The starting design is a 123-residue nanobody modelled against a DUF1488 domain-containing protein from Pseudoalteromonas. Its CDR2 loop rests on a target helix, while CDR3 runs along a neighbouring strand.

Target: MNQSIIFVDRVEYDESTKRISFFAQVSGQLIRCFYLTNKSEKDAISDFESKKFDYEDIAESAIEDELYNDEGLIEVEELL

Starting nanobody: EVQLVESGGGLVQAGGSLRLSCAASGFTVSSNLMGWYRQAPGKQRVVVASITRRGSEYYSNSVKGRFTISRDNAKNTVYLQMNSLKPEDTAVYYCAKLGFRPVGGPPDDFAYWGQGTQVTVSS

Co-folded model of the target and the binder:
């Protein structure tokens, strides 16, 4: 039986690390998916939202392959 | 075993066109994020185009409007149609199955590259 992957409505920007993060719930575990960006916070969030379904699809593929670490983290590549 | 074989490179004059092909085996291209990357002499390897599992296409600004990524799922093959070529497009072009890595974890062994195909654009 496959694990259920549910993306939550939450996006975070961390200026000190230049990370934009989005989140999935996988069998009760919260998985943080992030990428590095040189965009400002406003532009980074807007850009993520315009590509949200593609980012979630990429993350879903990685989660299905169990590519997250013991702390539930996955780095993905920023979409152009 | 995962294998990616690029072809279609060569020498072409500026303004010309080339079509690169990437035959994949050992996995399904339509189930993965696929991309074309290039590396010019003395430069870092950079992404020029990608196609998501859902079929969305993304392009670098330097190639947008000139290059088109596509795939043929029946042939398990990814293509890069390259039009209006410029000398700046000269590079080794690589097809890739994009890998992901756990932060602070072991190296990501799922990033796969072909051997690359040389594209040379003369003025």
């Amino acid at each position: 039986m496959n694990q259920s992957i549910i993306f939550v409505d939450r996006v975070e920007y961390d200026e000190s690390t230049k990370r934009i993060s989005f989140f999935a719930q996988v069998s009760g575990q919260l998985i943080r998916c992030f990428y590095l960006t040189n965009k400002s916070e406003k532009d980074a969030i807007s850009d993520f939202e315009s590509k949200k379904f593609d980012y979630e699809d990429i993350a879903e593929s990685a989660i299905e392959d169990e590519l997250y670490n013991d702390e539930g983290l996955i780095e993905v590549e920023e979409l152009l | 075993e995962v294998q990616l074989v690029e072809s279609g490179g060569g020498l072409v004059q500026a303004g010309g066109s080339l079509r690169l092909s990437c035959a994949a085996s050992g996995f399904t291209v339509s189930s993965n994020l696929m991309g074309w990357y290039r590396q010019a002499p003395g430069k870092q390897r950079v992404v020029v185009a990608s196609i998501t599992r859902r079929g969305s296409e993304y392009y670098s600004n330097s190639v947008k409007g000139r290059f088109t990524i596509s795939r043929d799922n029946a042939k398990n093959t990814v293509y890069l149609q390259m039009n209006s070529l410029k000398p700046e497009d000269t590079a080794v072009y690589y097809c890739a199955k994009l890998g992901f890595r756990p932060v602070g974890g072991p190296p990501d062994d799922f990033a796969y590259w072909g051997q690359g195909t040389q594209v040379t654009v003369s003025s």

Numbering is sequential along each chain, with no antibody scheme. The binder's Thr52, Ser56 and Tyr58 hydrogen bond to target Asp54, and its Arg53 and Arg54 meet target Asp57. In CDR3, Phe100 and Val103 cover hydrophobic patches, while framework Tyr37 hydrogen bonds to target Glu77.

All structures and binding effects here come from computation, not measurement. Each step mutates the baseline, the best binder so far.

## Step 1: L33M and V103I

Binder Leu33 grazes target Ile58, and Val103 rests on target Phe34 and Leu73. In this model, L33M with V103I appears to leave binding about the same, so the baseline stands. The methionine reaches target Ile58 and Leu79, and the isoleucine keeps valine's contacts. The extra packing brings no evident benefit.

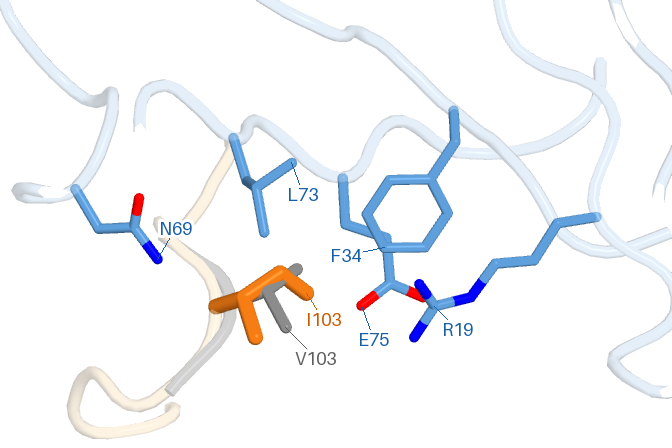
V103I near target Phe34, Asn69 and Leu73, with the old side chain gray, the new one orange and target residues blue. In every panel, a dashed line is a polar contact in that particular model; some don't hold up in repeat predictions, and the text doesn't count them.

## Step 2: V103T and F110S

Besides its packing, binder Val103 makes a backbone hydrogen bond to target Asn69; Phe110 has no lasting target contact. Our calculations indicate that V103T with F110S is roughly neutral toward complex formation, and neither is kept. Threonine retains target Asn69 and Leu73 but loses Phe34, a contact that seems dispensable here.

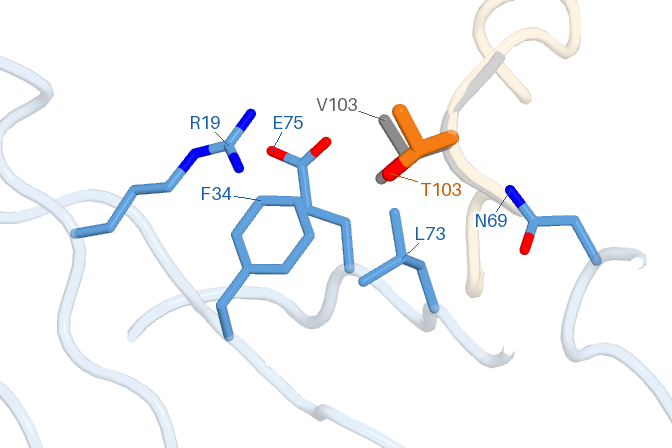
V103T beside target Phe34, Asn69 and Leu73.

## Step 3: R53K

Binder Arg53 forms a salt bridge with target Asp57 and leans on target Ser61. There is reason to expect that R53K makes binding stronger, and it joins the baseline. Lysine keeps the positive charge but only brushes Asp57, so the contacts do not explain the gain.

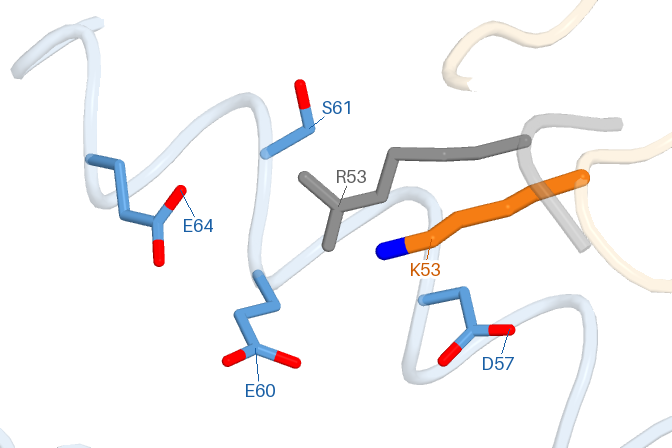
R53K beside target Asp57 and Ser61.

## Step 4: Y58W

Binder Tyr58 lies against target Lys51, Leu79 and Leu80 while hydrogen bonding to Asp54. In this model, Y58W appears to leave the binder far worse at binding, and it is dropped. No reliable pose emerges. Tryptophan is bulkier and lacks the hydroxyl, so it probably cannot reproduce tyrosine's combination of fit and bonding.

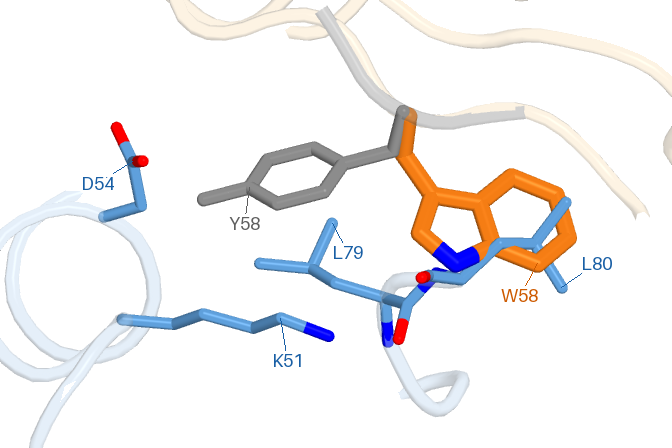
Y58W laid onto the earlier design's pose, with target Lys51, Asp54, Leu79 and Leu80.

## Step 5: R54K

Binder Arg54 now rests on target Phe53 and forms a salt bridge with target Asp57. Our calculations indicate that R54K disfavors complex formation, so arginine stays. Lysine only skims both partners, and binder Thr52 loses its hydrogen bond to target Asp54. Charge alone seems insufficient: arginine's flat guanidinium group may be what serves both an aromatic ring and a carboxylate.

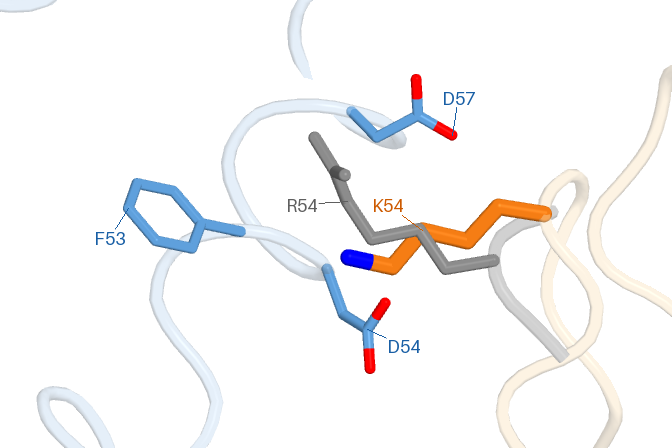
R54K beside target Phe53, Asp54 and Asp57.

## Step 6: T52Y and R54F

Binder Thr52 hydrogen bonds to target Asp54, near where Arg54 engages target Phe53 and Asp57. There is reason to expect that T52Y with R54F makes binding much weaker, and the pair is discarded. The model cannot place this variant with confidence. The rings may crowd the helix while removing polar contacts, though their effects cannot be separated.

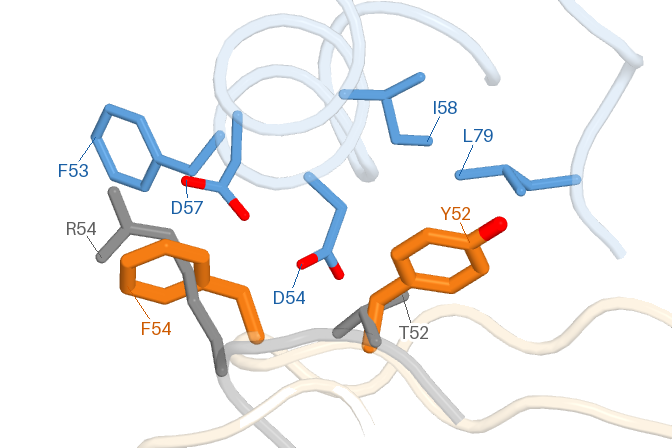
T52Y and R54F near target Phe53, Asp54 and Asp57.

## Step 7: S56Y

Binder Ser56 also hydrogen bonds to target Asp54. In this model, S56Y appears to make binding far worse, so serine remains. Tyrosine presses against Asp54 without that bond, and new contacts from binder Phe110 to target Glu75 and Val76 do not compensate. The hydroxyl likely needs to sit close to the backbone.

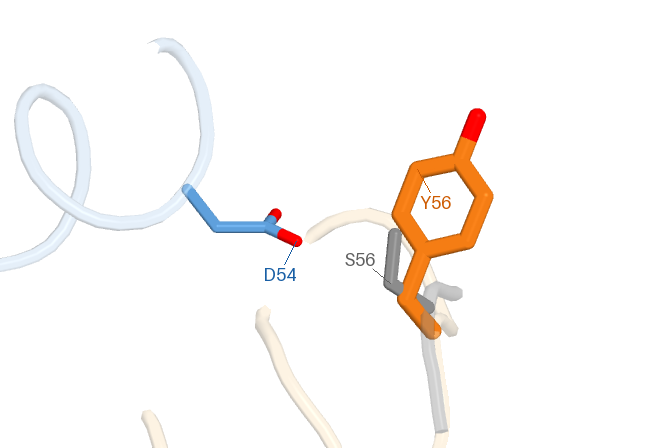
S56Y beside target Asp54.

## Step 8: T52V, L98D and R101N

Binder Thr52 bonds to target Asp54, Leu98 grazes target Glu77, and Arg101 holds target Glu75 by a backbone hydrogen bond and a salt bridge. Our calculations indicate that T52V, L98D and R101N together strongly disfavor complex formation, and none is kept. There is no dependable pose. Losing a hydroxyl and becoming more negative against an acidic surface are both plausible causes.

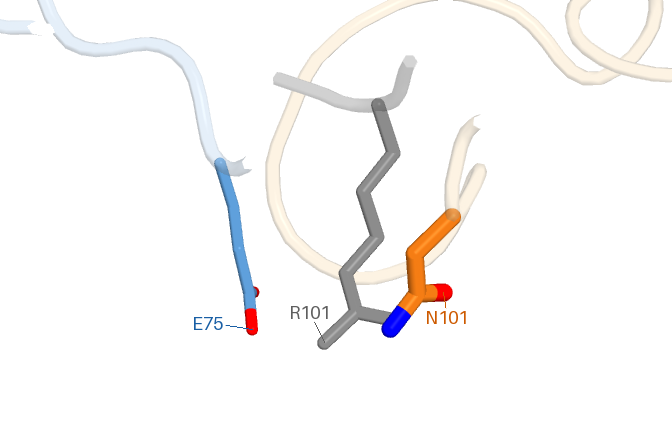
R101N laid onto the earlier design's pose, beside target Glu75.

## Step 9: Y58I and R101H

Binder Tyr58 spans target Lys51, Asp54, Leu79 and Leu80, while Arg101 pairs with target Glu75. Y58I with R101H is expected to make binding much weaker, leaving the baseline unchanged. The variant's placement is uncertain. Step 4 makes the lost tyrosine a suspect, but this pair does not isolate it.

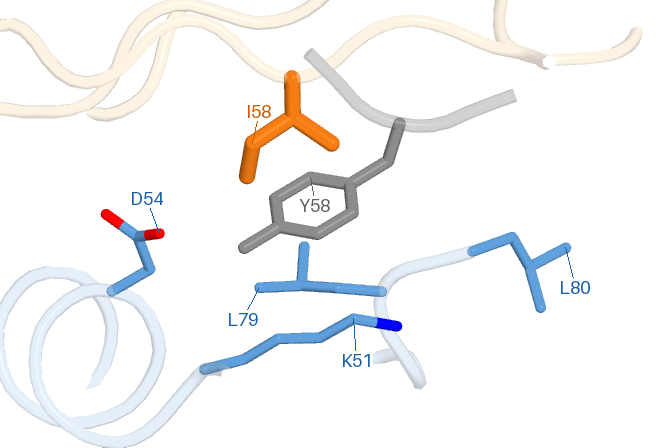
Y58I among target Lys51, Asp54, Leu79 and Leu80.

## Step 10: S56T, E57T and F100Y

Binder Ser56 bonds to target Asp54, Glu57 has no regular target partner, and Phe100 nestles among target Ile58, Ala62, Leu67, Ile74 and Val76. In this model, S56T, E57T and F100Y appear to leave binding no better or worse, and they are not adopted.

Binder Thr56 preserves the Asp54 bond, and Phe110 picks up target Glu75 and Val76. The new tyrosine hydrogen bonds to target Asp65 and meets Ser61, but leaves Ile58 and Ile74. Gains and losses may cancel.

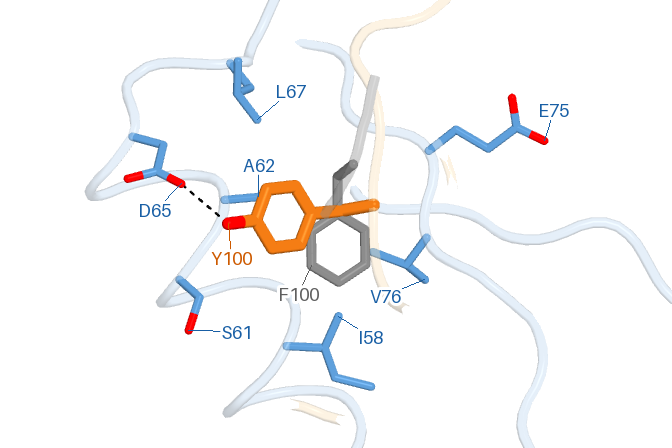
F100Y among target Ile58, Ser61, Ala62, Asp65, Leu67 and Val76.

## Step 11: T52Y and Y58N

Binder Thr52 and Tyr58 both hydrogen bond to target Asp54. Our calculations indicate that T52Y with Y58N heavily disfavors complex formation, so both are set aside. No convincing pose is found, plausibly because the pair disrupts the hydroxyl cluster around that aspartate.

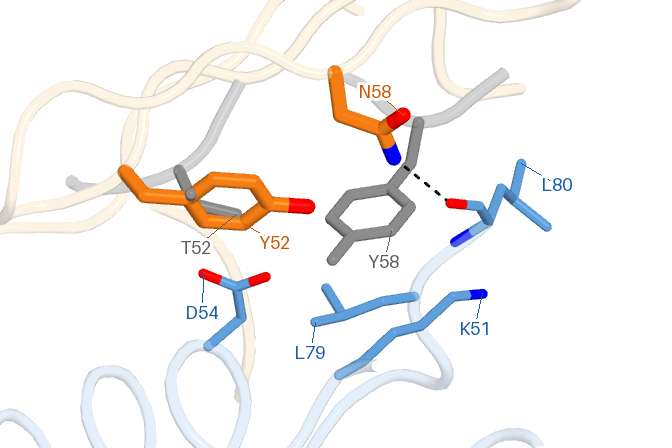
T52Y and Y58N near target Lys51, Asp54, Leu79 and Leu80.

## Step 12: T52Y and Y59M

Binder Thr52 sits against target Asp54, whereas Tyr59 only brushes target Leu80. There is reason to expect that T52Y with Y59M makes binding far weaker, and the baseline holds. The pose is again unresolved. Every variant carrying T52Y has fared this way, suggesting too little room for a ring, although it is never tested alone.

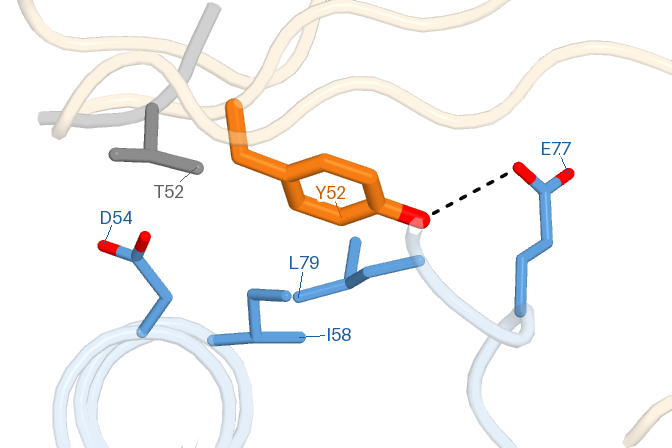
T52Y near target Asp54, Ile58, Glu77 and Leu79.

## Step 13: L98H and F110Y

Binder Leu98 makes glancing contact with target Glu77, and Phe110 has no steady target partner. In this model, L98H with F110Y appears to improve binding, and both enter the baseline. Histidine hydrogen bonds to Glu77, while tyrosine just reaches target Leu67. A polar side chain may suit the glutamate better than bulky, oily leucine, but either mutation could be responsible.

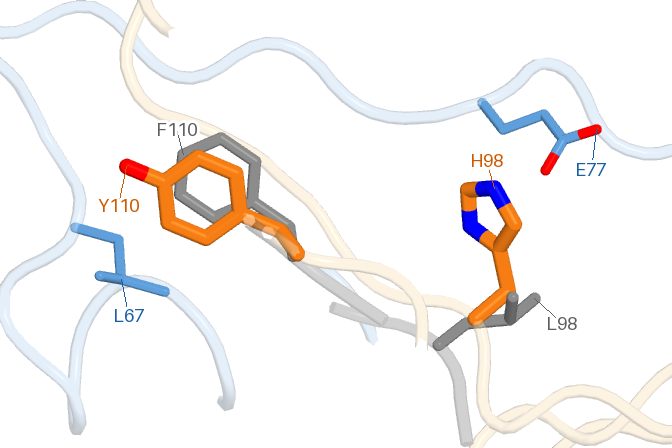
L98H and F110Y with target Leu67 and Glu77.

## Step 14: F100Y, R101H and P106D

In this baseline, binder Phe100 touches target Ala62 and Leu67, Arg101 forms a salt bridge with target Glu75, and Pro106 makes no lasting target contact. Our calculations indicate that F100Y, R101H and P106D together favor complex formation, and all are carried forward.

The tyrosine packs more widely and hydrogen bonds to target Asp65. Binder His101 and Gly99 make backbone-to-backbone hydrogen bonds with target Glu75 and Glu77, respectively. Binder Lys53 also settles onto target Asp57, and Val103 onto target Ile74. CDR3 seems better seated, though F100Y brought no net gain in step 10's combination and cannot take sole credit.

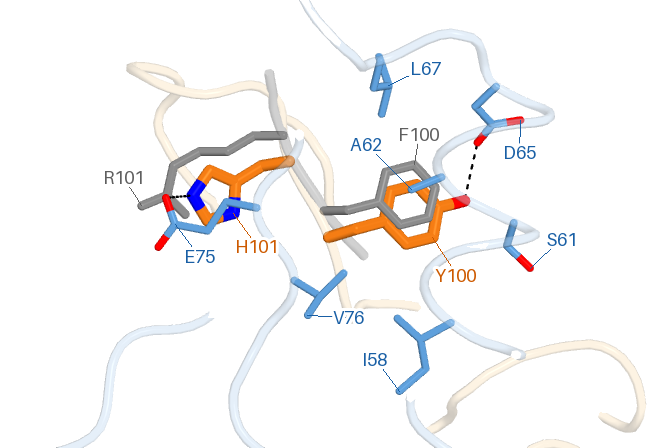
F100Y and R101H near target Ala62, Asp65, Leu67 and Glu75.

## Step 15: H98A and G105A

Binder His98 lies against target Glu77 and hydrogen bonds to it; Gly105 has no persistent target contact. There is reason to expect that H98A with G105A makes binding stronger, and this becomes the baseline. Neither alanine steadily touches the target, but binder Tyr100 gains target Ile58. A smaller residue at 98 might let the loop settle, or alanine at 105 might stiffen it. Either way, the histidine's bond appears unnecessary.

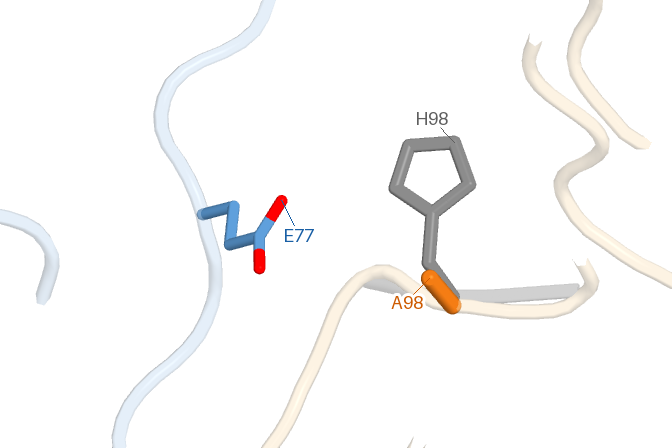
H98A beside target Glu77.

## Step 16: R54V, Y59M and H101V

Binder Arg54 engages target Phe53 and Asp57, Tyr59 skims target Leu80, and His101 pairs with target Glu75. In this model, R54V, Y59M and H101V appear to leave binding far worse, and none is retained. No trustworthy pose results. Losing the arginine's salt bridge is a likely contributor, given step 5.

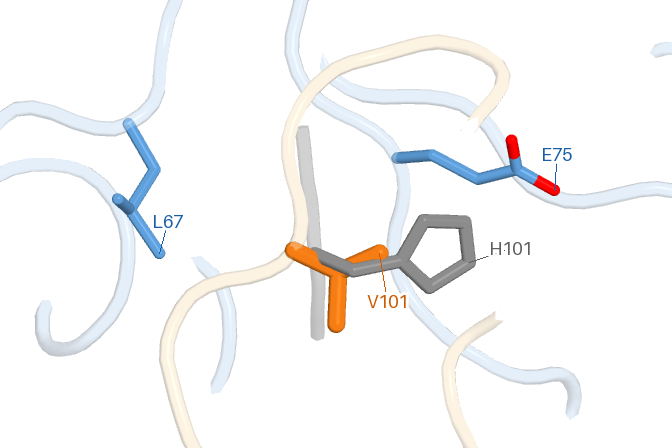
H101V laid onto the earlier design's pose, near target Leu67 and Glu75.

## Step 17: P102S and V103I

Binder Pro102 rests on target Leu67, and Val103 on target Phe34, Leu73 and Ile74. Our calculations indicate that P102S with V103I strongly disfavors complex formation, so the baseline stays. Serine scarcely reaches Leu67, and isoleucine trades target Ile74 for Glu75. Since V103I was tolerated in step 1, losing proline's rigidity and packing is the likelier cause, although the loop has changed since then.

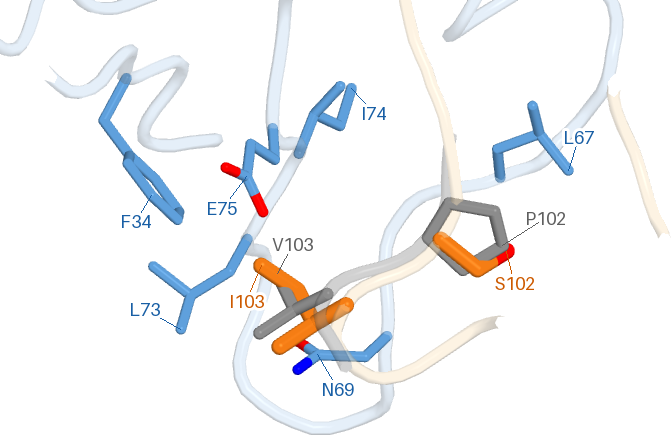
P102S and V103I near target Phe34, Leu67, Leu73, Ile74 and Glu75.

## Step 18: R54S and G99A

Binder Arg54 contacts target Phe53 and Asp57, while Gly99 bonds to the backbone of target Glu77. R54S with G99A is expected to make binding much weaker, and both are dropped. The model finds no secure placement. Serine cannot supply the salt bridge, and alanine's methyl might disturb the backbone pairing.

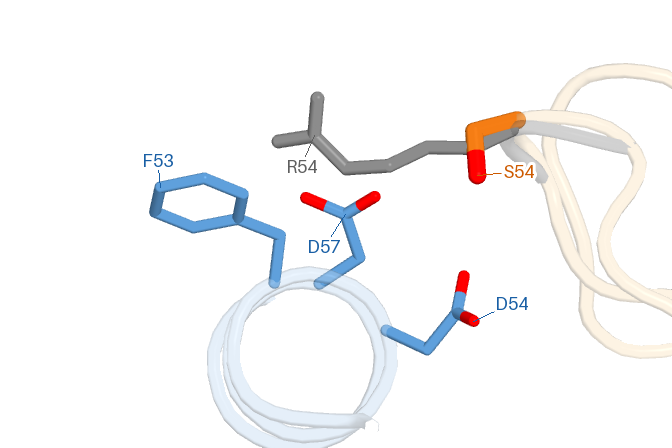
R54S laid onto the earlier design's pose, with target Phe53, Asp54 and Asp57.

## Step 19: Y58D and Y59W

Binder Tyr58 touches target Lys51, Asp54, Leu79 and Leu80, and its neighbour Tyr59 grazes that last leucine. In this model, Y58D with Y59W appears to leave binding worse, so neither is adopted. The new aspartate keeps only Leu80, which tryptophan hardly reaches. Binder Tyr37 loses its hydrogen bond to target Glu77, though binder His101 gains contact there. Losing Tyr58's ring and hydroxyl probably accounts for much of the decline.

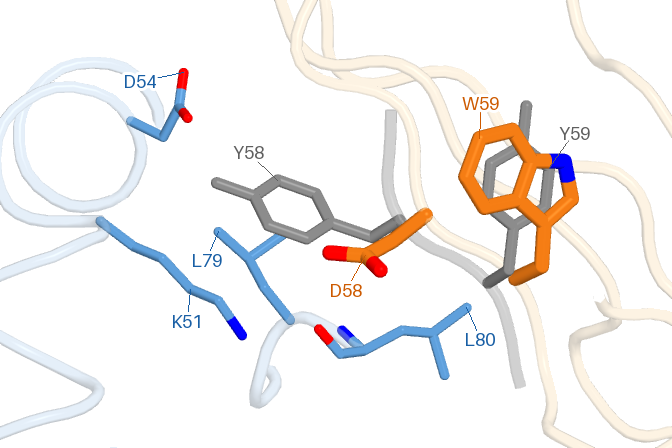
Y58D and Y59W near target Lys51, Asp54, Leu79 and Leu80.

## The final design

The best design is the baseline from step 15, predicted to bind far better than the start. It carries R53K, L98A, F100Y, R101H, G105A, P106D and F110Y, and its interface is modelled with confidence.

Final nanobody: EVQLVESGGGLVQAGGSLRLSCAASGFTVSSNLMGWYRQAPGKQRVVVASITKRGSEYYSNSVKGRFTISRDNAKNTVYLQMNSLKPEDTAVYYCAKAGYHPVGADPDDYAYWGQGTQVTVSS

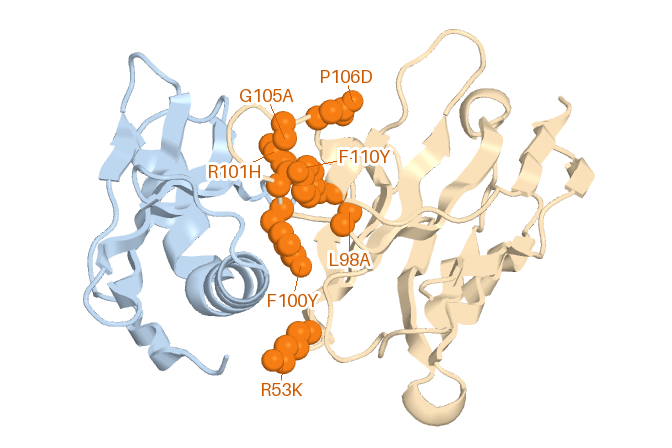
The whole final complex, with the target pale blue, the binder pale orange and side chains that differ from the start as orange spheres.

## What this target wants

The predictions favor a CDR2 that surrounds target Asp54 with hydroxyls: threonine at binder position 52, serine or perhaps threonine at 56, and tyrosine at 58, whose ring also covers target Leu79 and Leu80. They prefer arginine at binder position 54, against target Phe53 and Asp57, but lysine at 53.

In CDR3, they favor backbone pairing from Gly99 and His101 to target Glu77 and Glu75. Binder Tyr100 covers a hydrophobic patch while bonding to target Asp65, Pro102 rests on target Leu67, and a compact residue such as valine at 103 meets target Leu73. Alanine suffices at binder position 98. These CDR3 preferences are less certain, because they come from combined mutations.

The predictions argue against rings at binder positions 52 and 56, against replacing Arg54, Tyr58 or probably Pro102, and tentatively against placing negative charge beside target Glu77.